Nanobody mutations against a DUF5626 domain-containing protein

The target is a DUF5626 domain-containing protein from Lentilactobacillus hilgardii: MMNKSALILTASLILGFGMGTTTTSSQAASWHKGTPAALKGVWRTHRDKIATKTYEYYILKIKGTKIHDISVESHQGSITEDVGPMYVHNVHYRYRGNHTYQIKAKNDIGNTAMQLRIRWINRYKIRTYMNNGNHWVGGNYYR

The starting nanobody, numbered sequentially along its chain: EVQLVESGGGLVQAGGSLRLSCVASGITIRYLSMAWYRQPPGNERDWVATITLKGTHYADSVKGRFTVSRDNAKNTLYLQMNSLEPEDTATYYCWDQYHRIWGQGTLVTVSS

Co-folded model of the target and the binder:
Amino acid sequence: MMNKSALILTASLILGFGMGTTTTSSQAASWHKGTPAALKGVWRTHRDKIATKTYEYYILKIKGTKIHDISVESHQGSITEDVGPMYVHNVHYRYRGNHTYQIKAKNDIGNTAMQLRIRWINRYKIRTYMNNGNHWVGGNYYR
Amino acid sequence: EVQLVESGGGLVQAGGSLRLSCVASGITIRYLSMAWYRQPPGNERDWVATITLKGTHYADSVKGRFTVSRDNAKNTLYLQMNSLEPEDTATYYCWDQYHRIWGQGTLVTVSS
């Protein structure tokens, strides 16, 4: 399964007129400490079957200066929760256009840098992306 | 540059053993649900084994013969395959459930 969503999110190009074509990138606003108001709340993925009688989904909590993804596993009806892979503090954001926010933060474990993008799709759906070099990978969250 | 790179496949006689490795880069696998799948020639991918923070799970066809594990310091997922049968012949793929990323696969051929 290719992450085709990364292609959708790369198209923020501003073209200017010129006697030679001038391409001007929109300068993002300065970084804001905290999390974007439109994204605040609790979001959930759909359940996926990951093994026999075993299902998984994630709960993403966005508030204050934190973004916390919680892994939820159901195995034969029993529910357990653990830390998910997007578990960050010291969040700063800036708007990139096309309902997309660039986010920089630090992982709670190890305090290493983490970059994210979150695209607001509508009031009930967001899509997250984690940046590891030239690839943005992530998933859909609902409320 | 998130990558899952499998290795350790090859030709082995029935009854033999192999250990597959999946080295992850660009992500930390410690917190991820990770899985092994296999695709026999001419068939769909079949689930083999899954590891989460809480434990491991196996397809019925491999229980007792295969063991999934990980080494968080090496950021590597393993599949120990014992008592191999010709029906285990397949390309084996590492799967990152959270990011929905496949590795490139490693071919295992079990001769009778």

All structures here are modeled, so every effect on binding is a prediction rather than a measurement.

Y31F+L53R is predicted to improve binding over the starting nanobody and becomes the running best. In CDR2, L53 rests against target D82. R53 keeps that contact and adds a hydrogen bond to the backbone of target V83. In CDR1, F31 loses the tyrosine's contact with target I109. A positive charge beside an aspartate plausibly explains the gain, though neither mutation is tested alone.

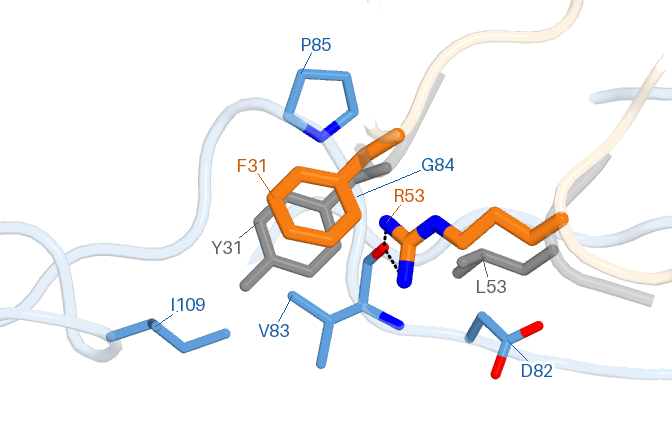
L53R and Y31F near target D82, V83 and I109, with old side chains gray, new ones orange and target residues blue. Throughout, dashed lines are the polar contacts of just the one model drawn; the text goes by what most predictions agree on, which may be fewer bonds.

K54L+Y98L+R100Y is predicted to impair binding severely. In the running best, K54 hydrogen-bonds to target T80. In CDR3, Y98 lies against target Y58, P85 and M130 and bonds to target D69, while R100 forms a salt bridge with target D48. The mutant cannot be placed reliably, so its contacts are unknown, but it gives up the chemistry behind these polar interactions.

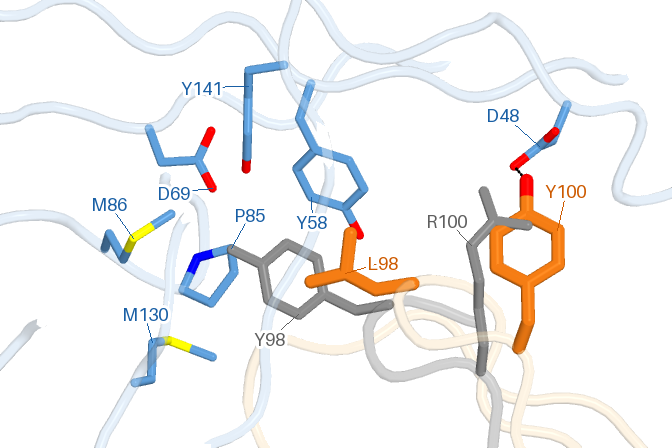
Y98L and R100Y with target D48, Y58, D69, P85 and M130.

L32Y+H57Y+R100K is computed to be favorable, and all three mutations are carried forward. In CDR2, Y57 keeps the histidine's contacts with target A51, T54 and H75 and also reaches target E73 with a hydrogen bond, a possible source of the gain. Y32 still meets target P85, and K100 preserves the salt bridge to target D48. Elsewhere, the binder's N-terminus trades target N132 for H135, and Y98 loses its bond to target D69.

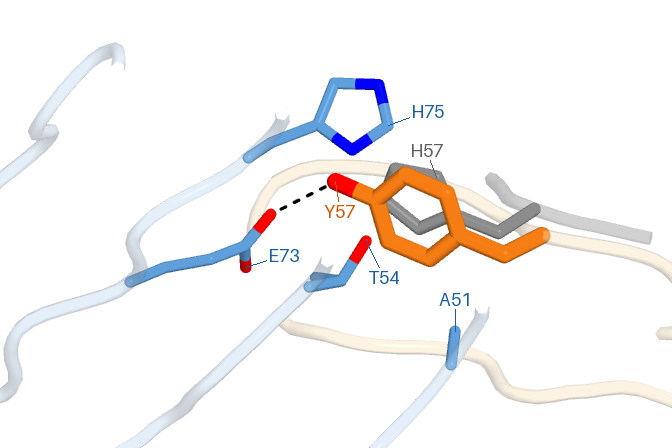
H57Y beside target A51, T54, E73 and H75.

I27S+R53L is predicted to diminish binding, leaving the running best unchanged. R53 has a salt bridge to target D82 and a hydrogen bond to the target V83 backbone, whereas leucine only grazes the aspartate. Binder position 27 makes marginal contact before and after, so losing the arginine is the likelier cause.

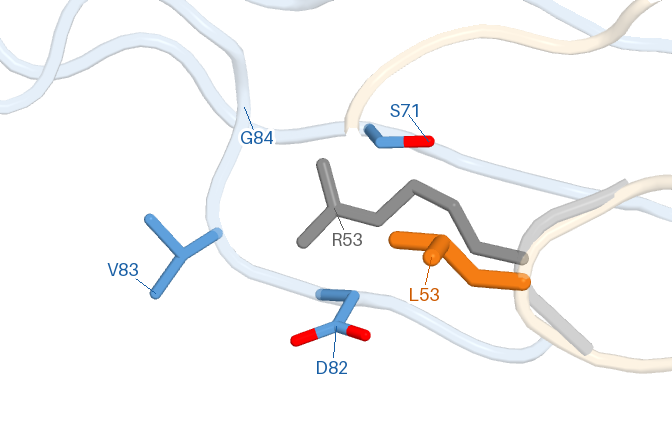
R53L near target D82 and V83.

T50K+Y57L is predicted to destabilize the complex greatly and is dropped. T50 in CDR2 sits against target I50 and hydrogen-bonds to its backbone. The mutant adopts a different pose, with K50 pairing with target E73 and reaching target H75 and T80. L57 touches target T80 in place of the tyrosine's whole patch. The new salt bridge apparently cannot make up for what is lost.

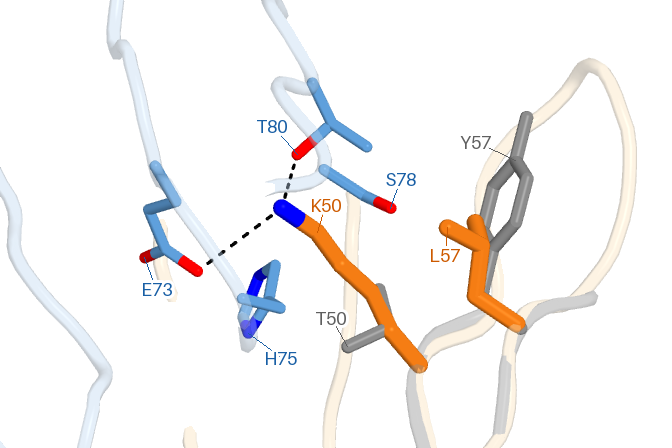
Y57L and T50K near target E73, H75 and T80, with the old binder laid onto the new pose.

G26H+Y98I is computed to be strongly unfavorable. In the running best, Y98 contacts target Y58 and G139 and hydrogen-bonds to target Y141. Isoleucine keeps only target Y58. In CDR1, H26 bonds to target H135 in place of the glycine's backbone bond to target N132, and F31 gains contact with target P85. The shorter side chain at 98 probably covers too little of the target's strands.

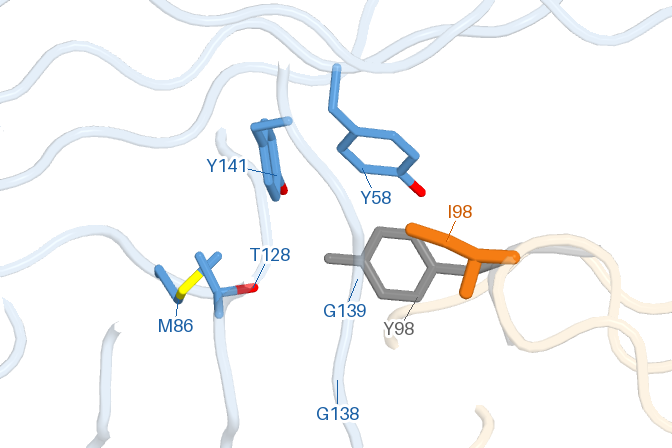
Y98I among target Y58, G139 and Y141.

G26T+Y98N is predicted to diminish binding sharply. T26 preserves the backbone bond to target N132, while N98 bonds to target Y58 but no longer reaches target G139 or Y141. Because the contact at binder position 26 survives, this mutant points more clearly to the missing tyrosine.

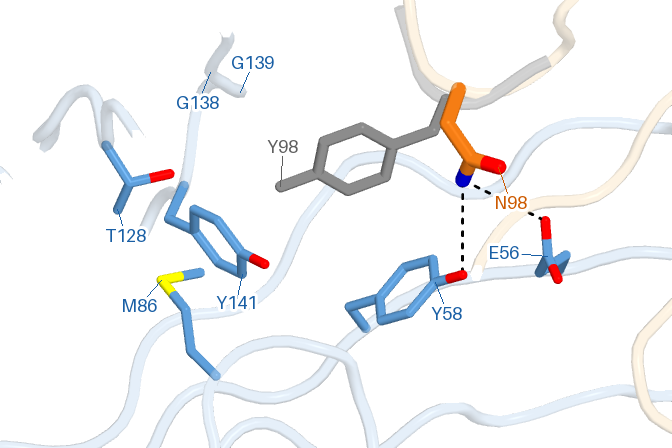
Y98N with target Y58, G139 and Y141.

G55R+Q97I is predicted to boost binding and becomes the running best. In CDR3, Q97 hydrogen-bonds to target D48 and touches target I50. Isoleucine gives up the bond and nestles against both residues, which may suit the nonpolar side chain of target I50. R55 brushes target E73 and H75, where glycine had no steady contact. Y98 gains packing against target Y141, and T52 loses its packing against target E73. Either mutation could supply the benefit.

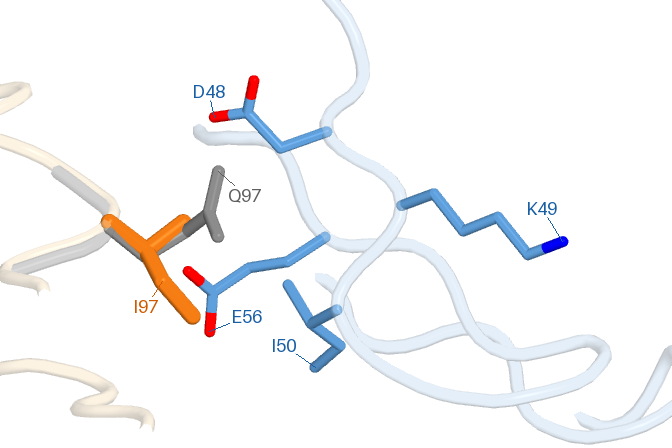
Q97I beside target D48 and I50.

T50V+Y57F is predicted to impair binding heavily and is not kept. Each mutation removes a hydroxyl with little change in shape. V50 loses the bond to the target I50 backbone and most of the contact, while F57 keeps target A51, T54 and H75 but loses E73. Contacts shift elsewhere too: F31 gains target Y58 and G84, framework W47 leaves target A51, and Y98 packs less widely. At least one of the hydroxyls appears important.

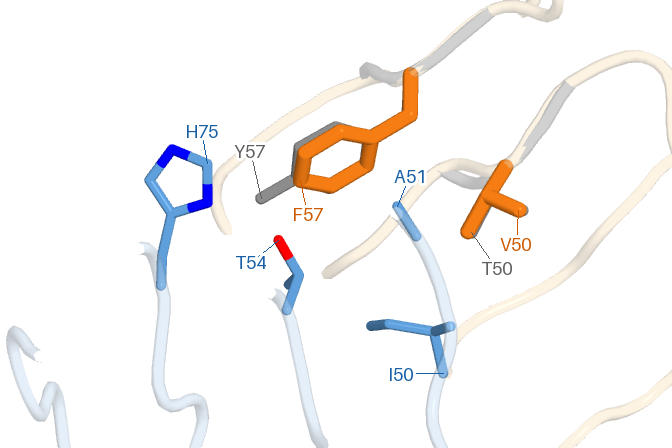
Y57F and T50V near target I50, A51, T54 and H75, with the old binder laid onto the new pose.

T28Q+Y32L+T52R is computed to be highly unfavorable. In CDR1, Q28 loses the threonine's hydrogen bond to target N132, and L32 hardly reaches target P85. T52 in CDR2 simply bonds to target E73, whereas R52 forms salt bridges with target E56 and E73 and meets target I50 and S71. Either the CDR1 losses outweigh these additions or arginine may be too bulky here.

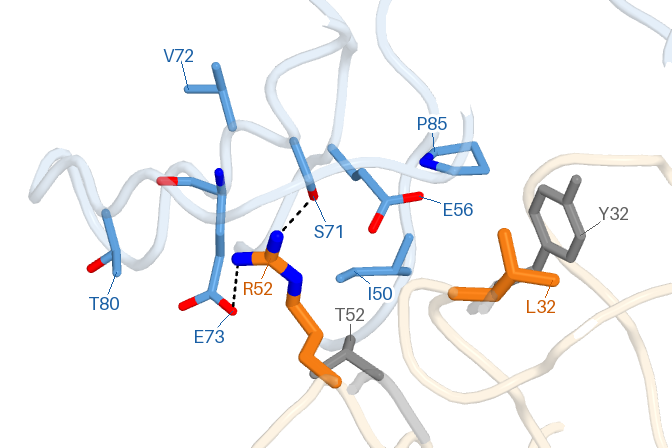
T52R and Y32L with target I50, E56, S71, E73 and P85.

K54Q+R55D+Y57R is predicted to destabilize the complex. Q54 replaces the lysine's packing against target D82 with a hydrogen bond and touches target T80. R57 retains the tyrosine's neighbors, forming a salt bridge with target E73, while D55 loses the arginine's faint contacts. The contacts do not clearly explain the decline, although an aspartate near target E73 could be repelled.

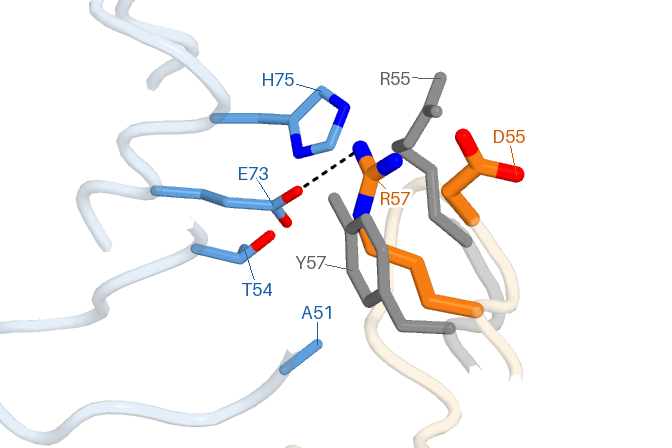
Y57R and R55D near target A51, T54, E73 and H75.

R53H+Y57R+I97P is predicted to diminish binding greatly. H53 touches target V83 and I109 but forfeits the salt bridge to target D82. R57 engages target E73 and H75 while leaving target A51 and T54, and T52 loses its bond to target E73. P97 gives up target D48 and I50 and only skims target E56 and Y58. Proline may also distort CDR3, but the individual costs cannot be separated.

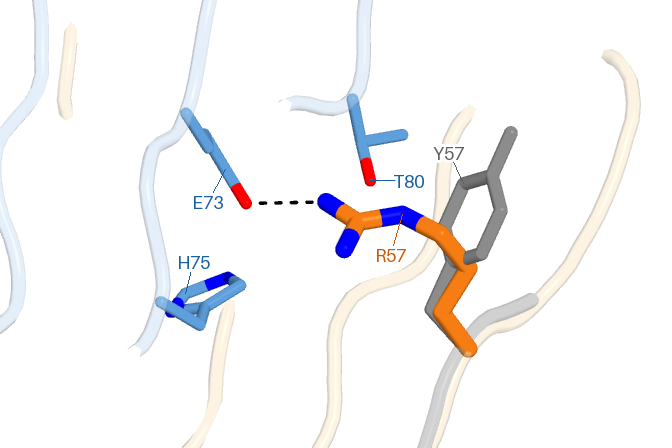
Y57R near target E73, H75 and T80, with the old binder laid onto the new pose.

R30S+T52S leaves predicted binding essentially unchanged, and the running best stays. Neither residue at binder position 30 has a lasting contact with the target, and S52 keeps the hydrogen bond to target E73. This suggests that the hydroxyl of T52 matters more than its methyl group.

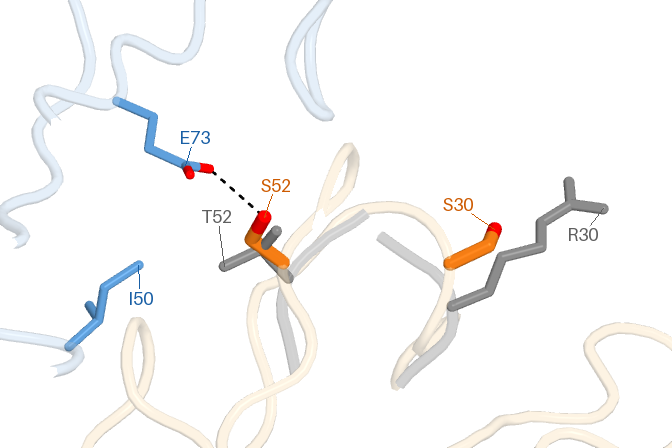
T52S and R30S with target I50 and E73.

T52I+K100R is computed to be very unfavorable. I52 presses against target I50, E56 and E73 but cannot make the threonine's hydrogen bond. R100 keeps the salt bridge to target D48, and among other shifts Y98 loses its packing against target Y141. Since earlier running bests carry R100, the likelier problem is a nonpolar side chain set between glutamates.

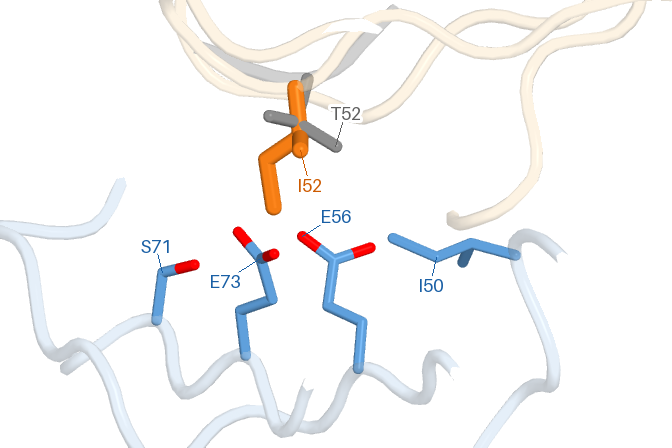
T52I among target I50, E56, S71 and E73.

S33H+R53N is predicted to impair binding substantially. H33 in CDR1 bonds to target E56 just as serine does, but N53 exchanges the salt bridge for glancing contact with target D82 and V83. Binder G26, I27 and I97 also lose their contacts with target N132, V137 and D48, respectively. Both the missing charge and a shift caused by the larger histidine may contribute.

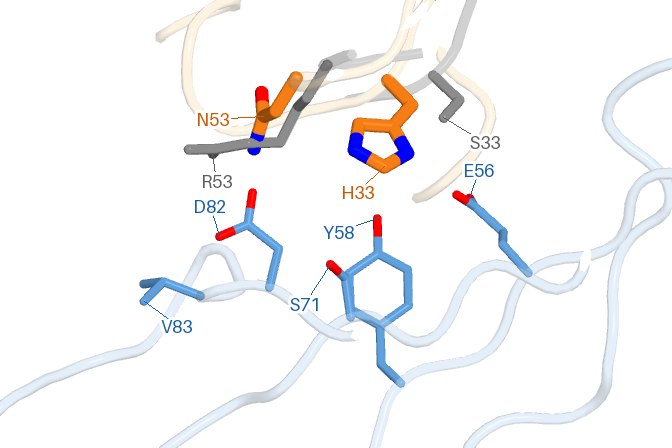
S33H and R53N near target E56, D82 and V83.

T50M+Y98T+H99D is predicted to destabilize the complex severely. No dependable pose emerges, so only the old contacts offer clues. The mutant removes the hydroxyl that binds the target I50 backbone, the ring that spans target Y58, G138, G139 and Y141, and the CDR3 histidine that rests on target V137 and G138.

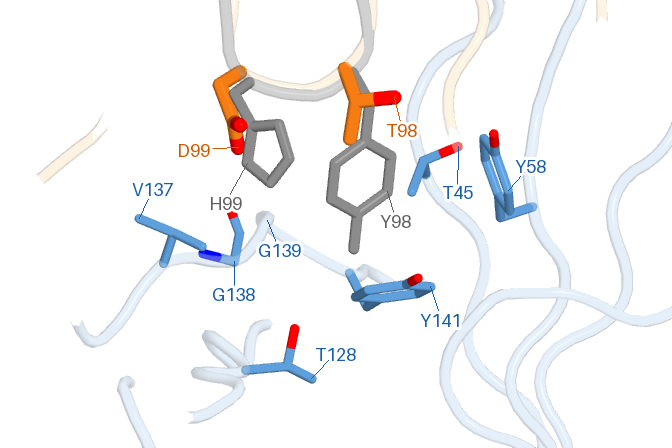
Y98T and H99D near target Y58, V137, G138 and Y141, with the mutant laid onto the earlier design's pose.

T50M+Y57Q+Y98F is computed to be strongly unfavorable, and its placement on the target is likewise uncertain. In the running best, the hydroxyls of T50, Y57 and Y98 bond to target I50, E73 and Y141, respectively. Keeping a ring at binder position 98 does not rescue this combination, though the effect of Y98F alone is unknown.

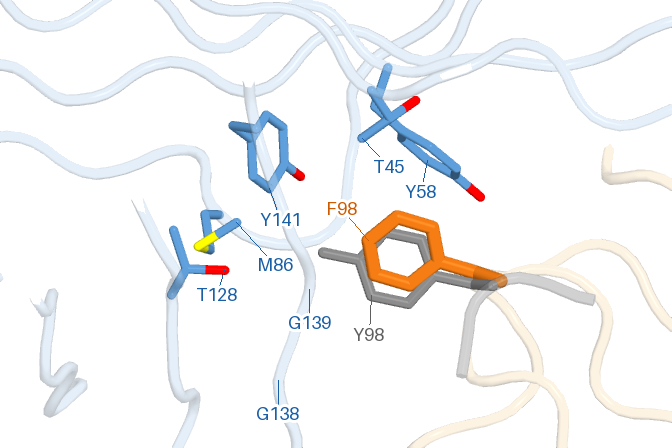
Y98F with target Y58, G138, G139 and Y141.

The best design overall carries Y31F+L32Y+L53R+G55R+H57Y+Q97I+R100K and is predicted to bind far better than the starting nanobody: EVQLVESGGGLVQAGGSLRLSCVASGITIRFYSMAWYRQPPGNERDWVATITRKRTYYADSVKGRFTVSRDNAKNTLYLQMNSLEPEDTATYYCWDIYHKIWGQGTLVTVSS

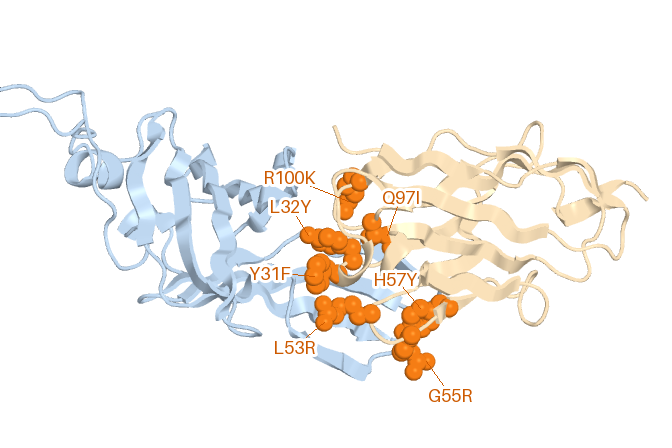
The whole final complex, with the target pale blue, the binder pale orange and side chains that differ from the start as orange spheres.

The predictions favor a binder that meets this target's acidic strands with hydroxyls and well-placed positive charges. In CDR2, that means threonine at 50 for the target I50 backbone, threonine or serine at 52 for target E73, arginine at 53 for target D82, and tyrosine at 57 to cover target A51, T54 and H75 while bonding to target E73. In CDR3, they favor isoleucine at 97 against target D48 and I50, tyrosine at 98 across target Y58, G138, G139 and Y141, and a positive residue at 100 for target D48. CDR1 adds aromatic rings at 31 and 32 against target P85 and a small hydrogen-bond donor at 33 for target E56.

The predictions argue against bulky or nonpolar residues at binder positions 50 and 52, replacing the tyrosines at 57 and 98, removing the charge at 53, and proline at 97. Extra salt bridges do not appear to compensate for lost hydroxyl bonds and packing. Every mutant combines several mutations, so these preferences are inferred from patterns across them.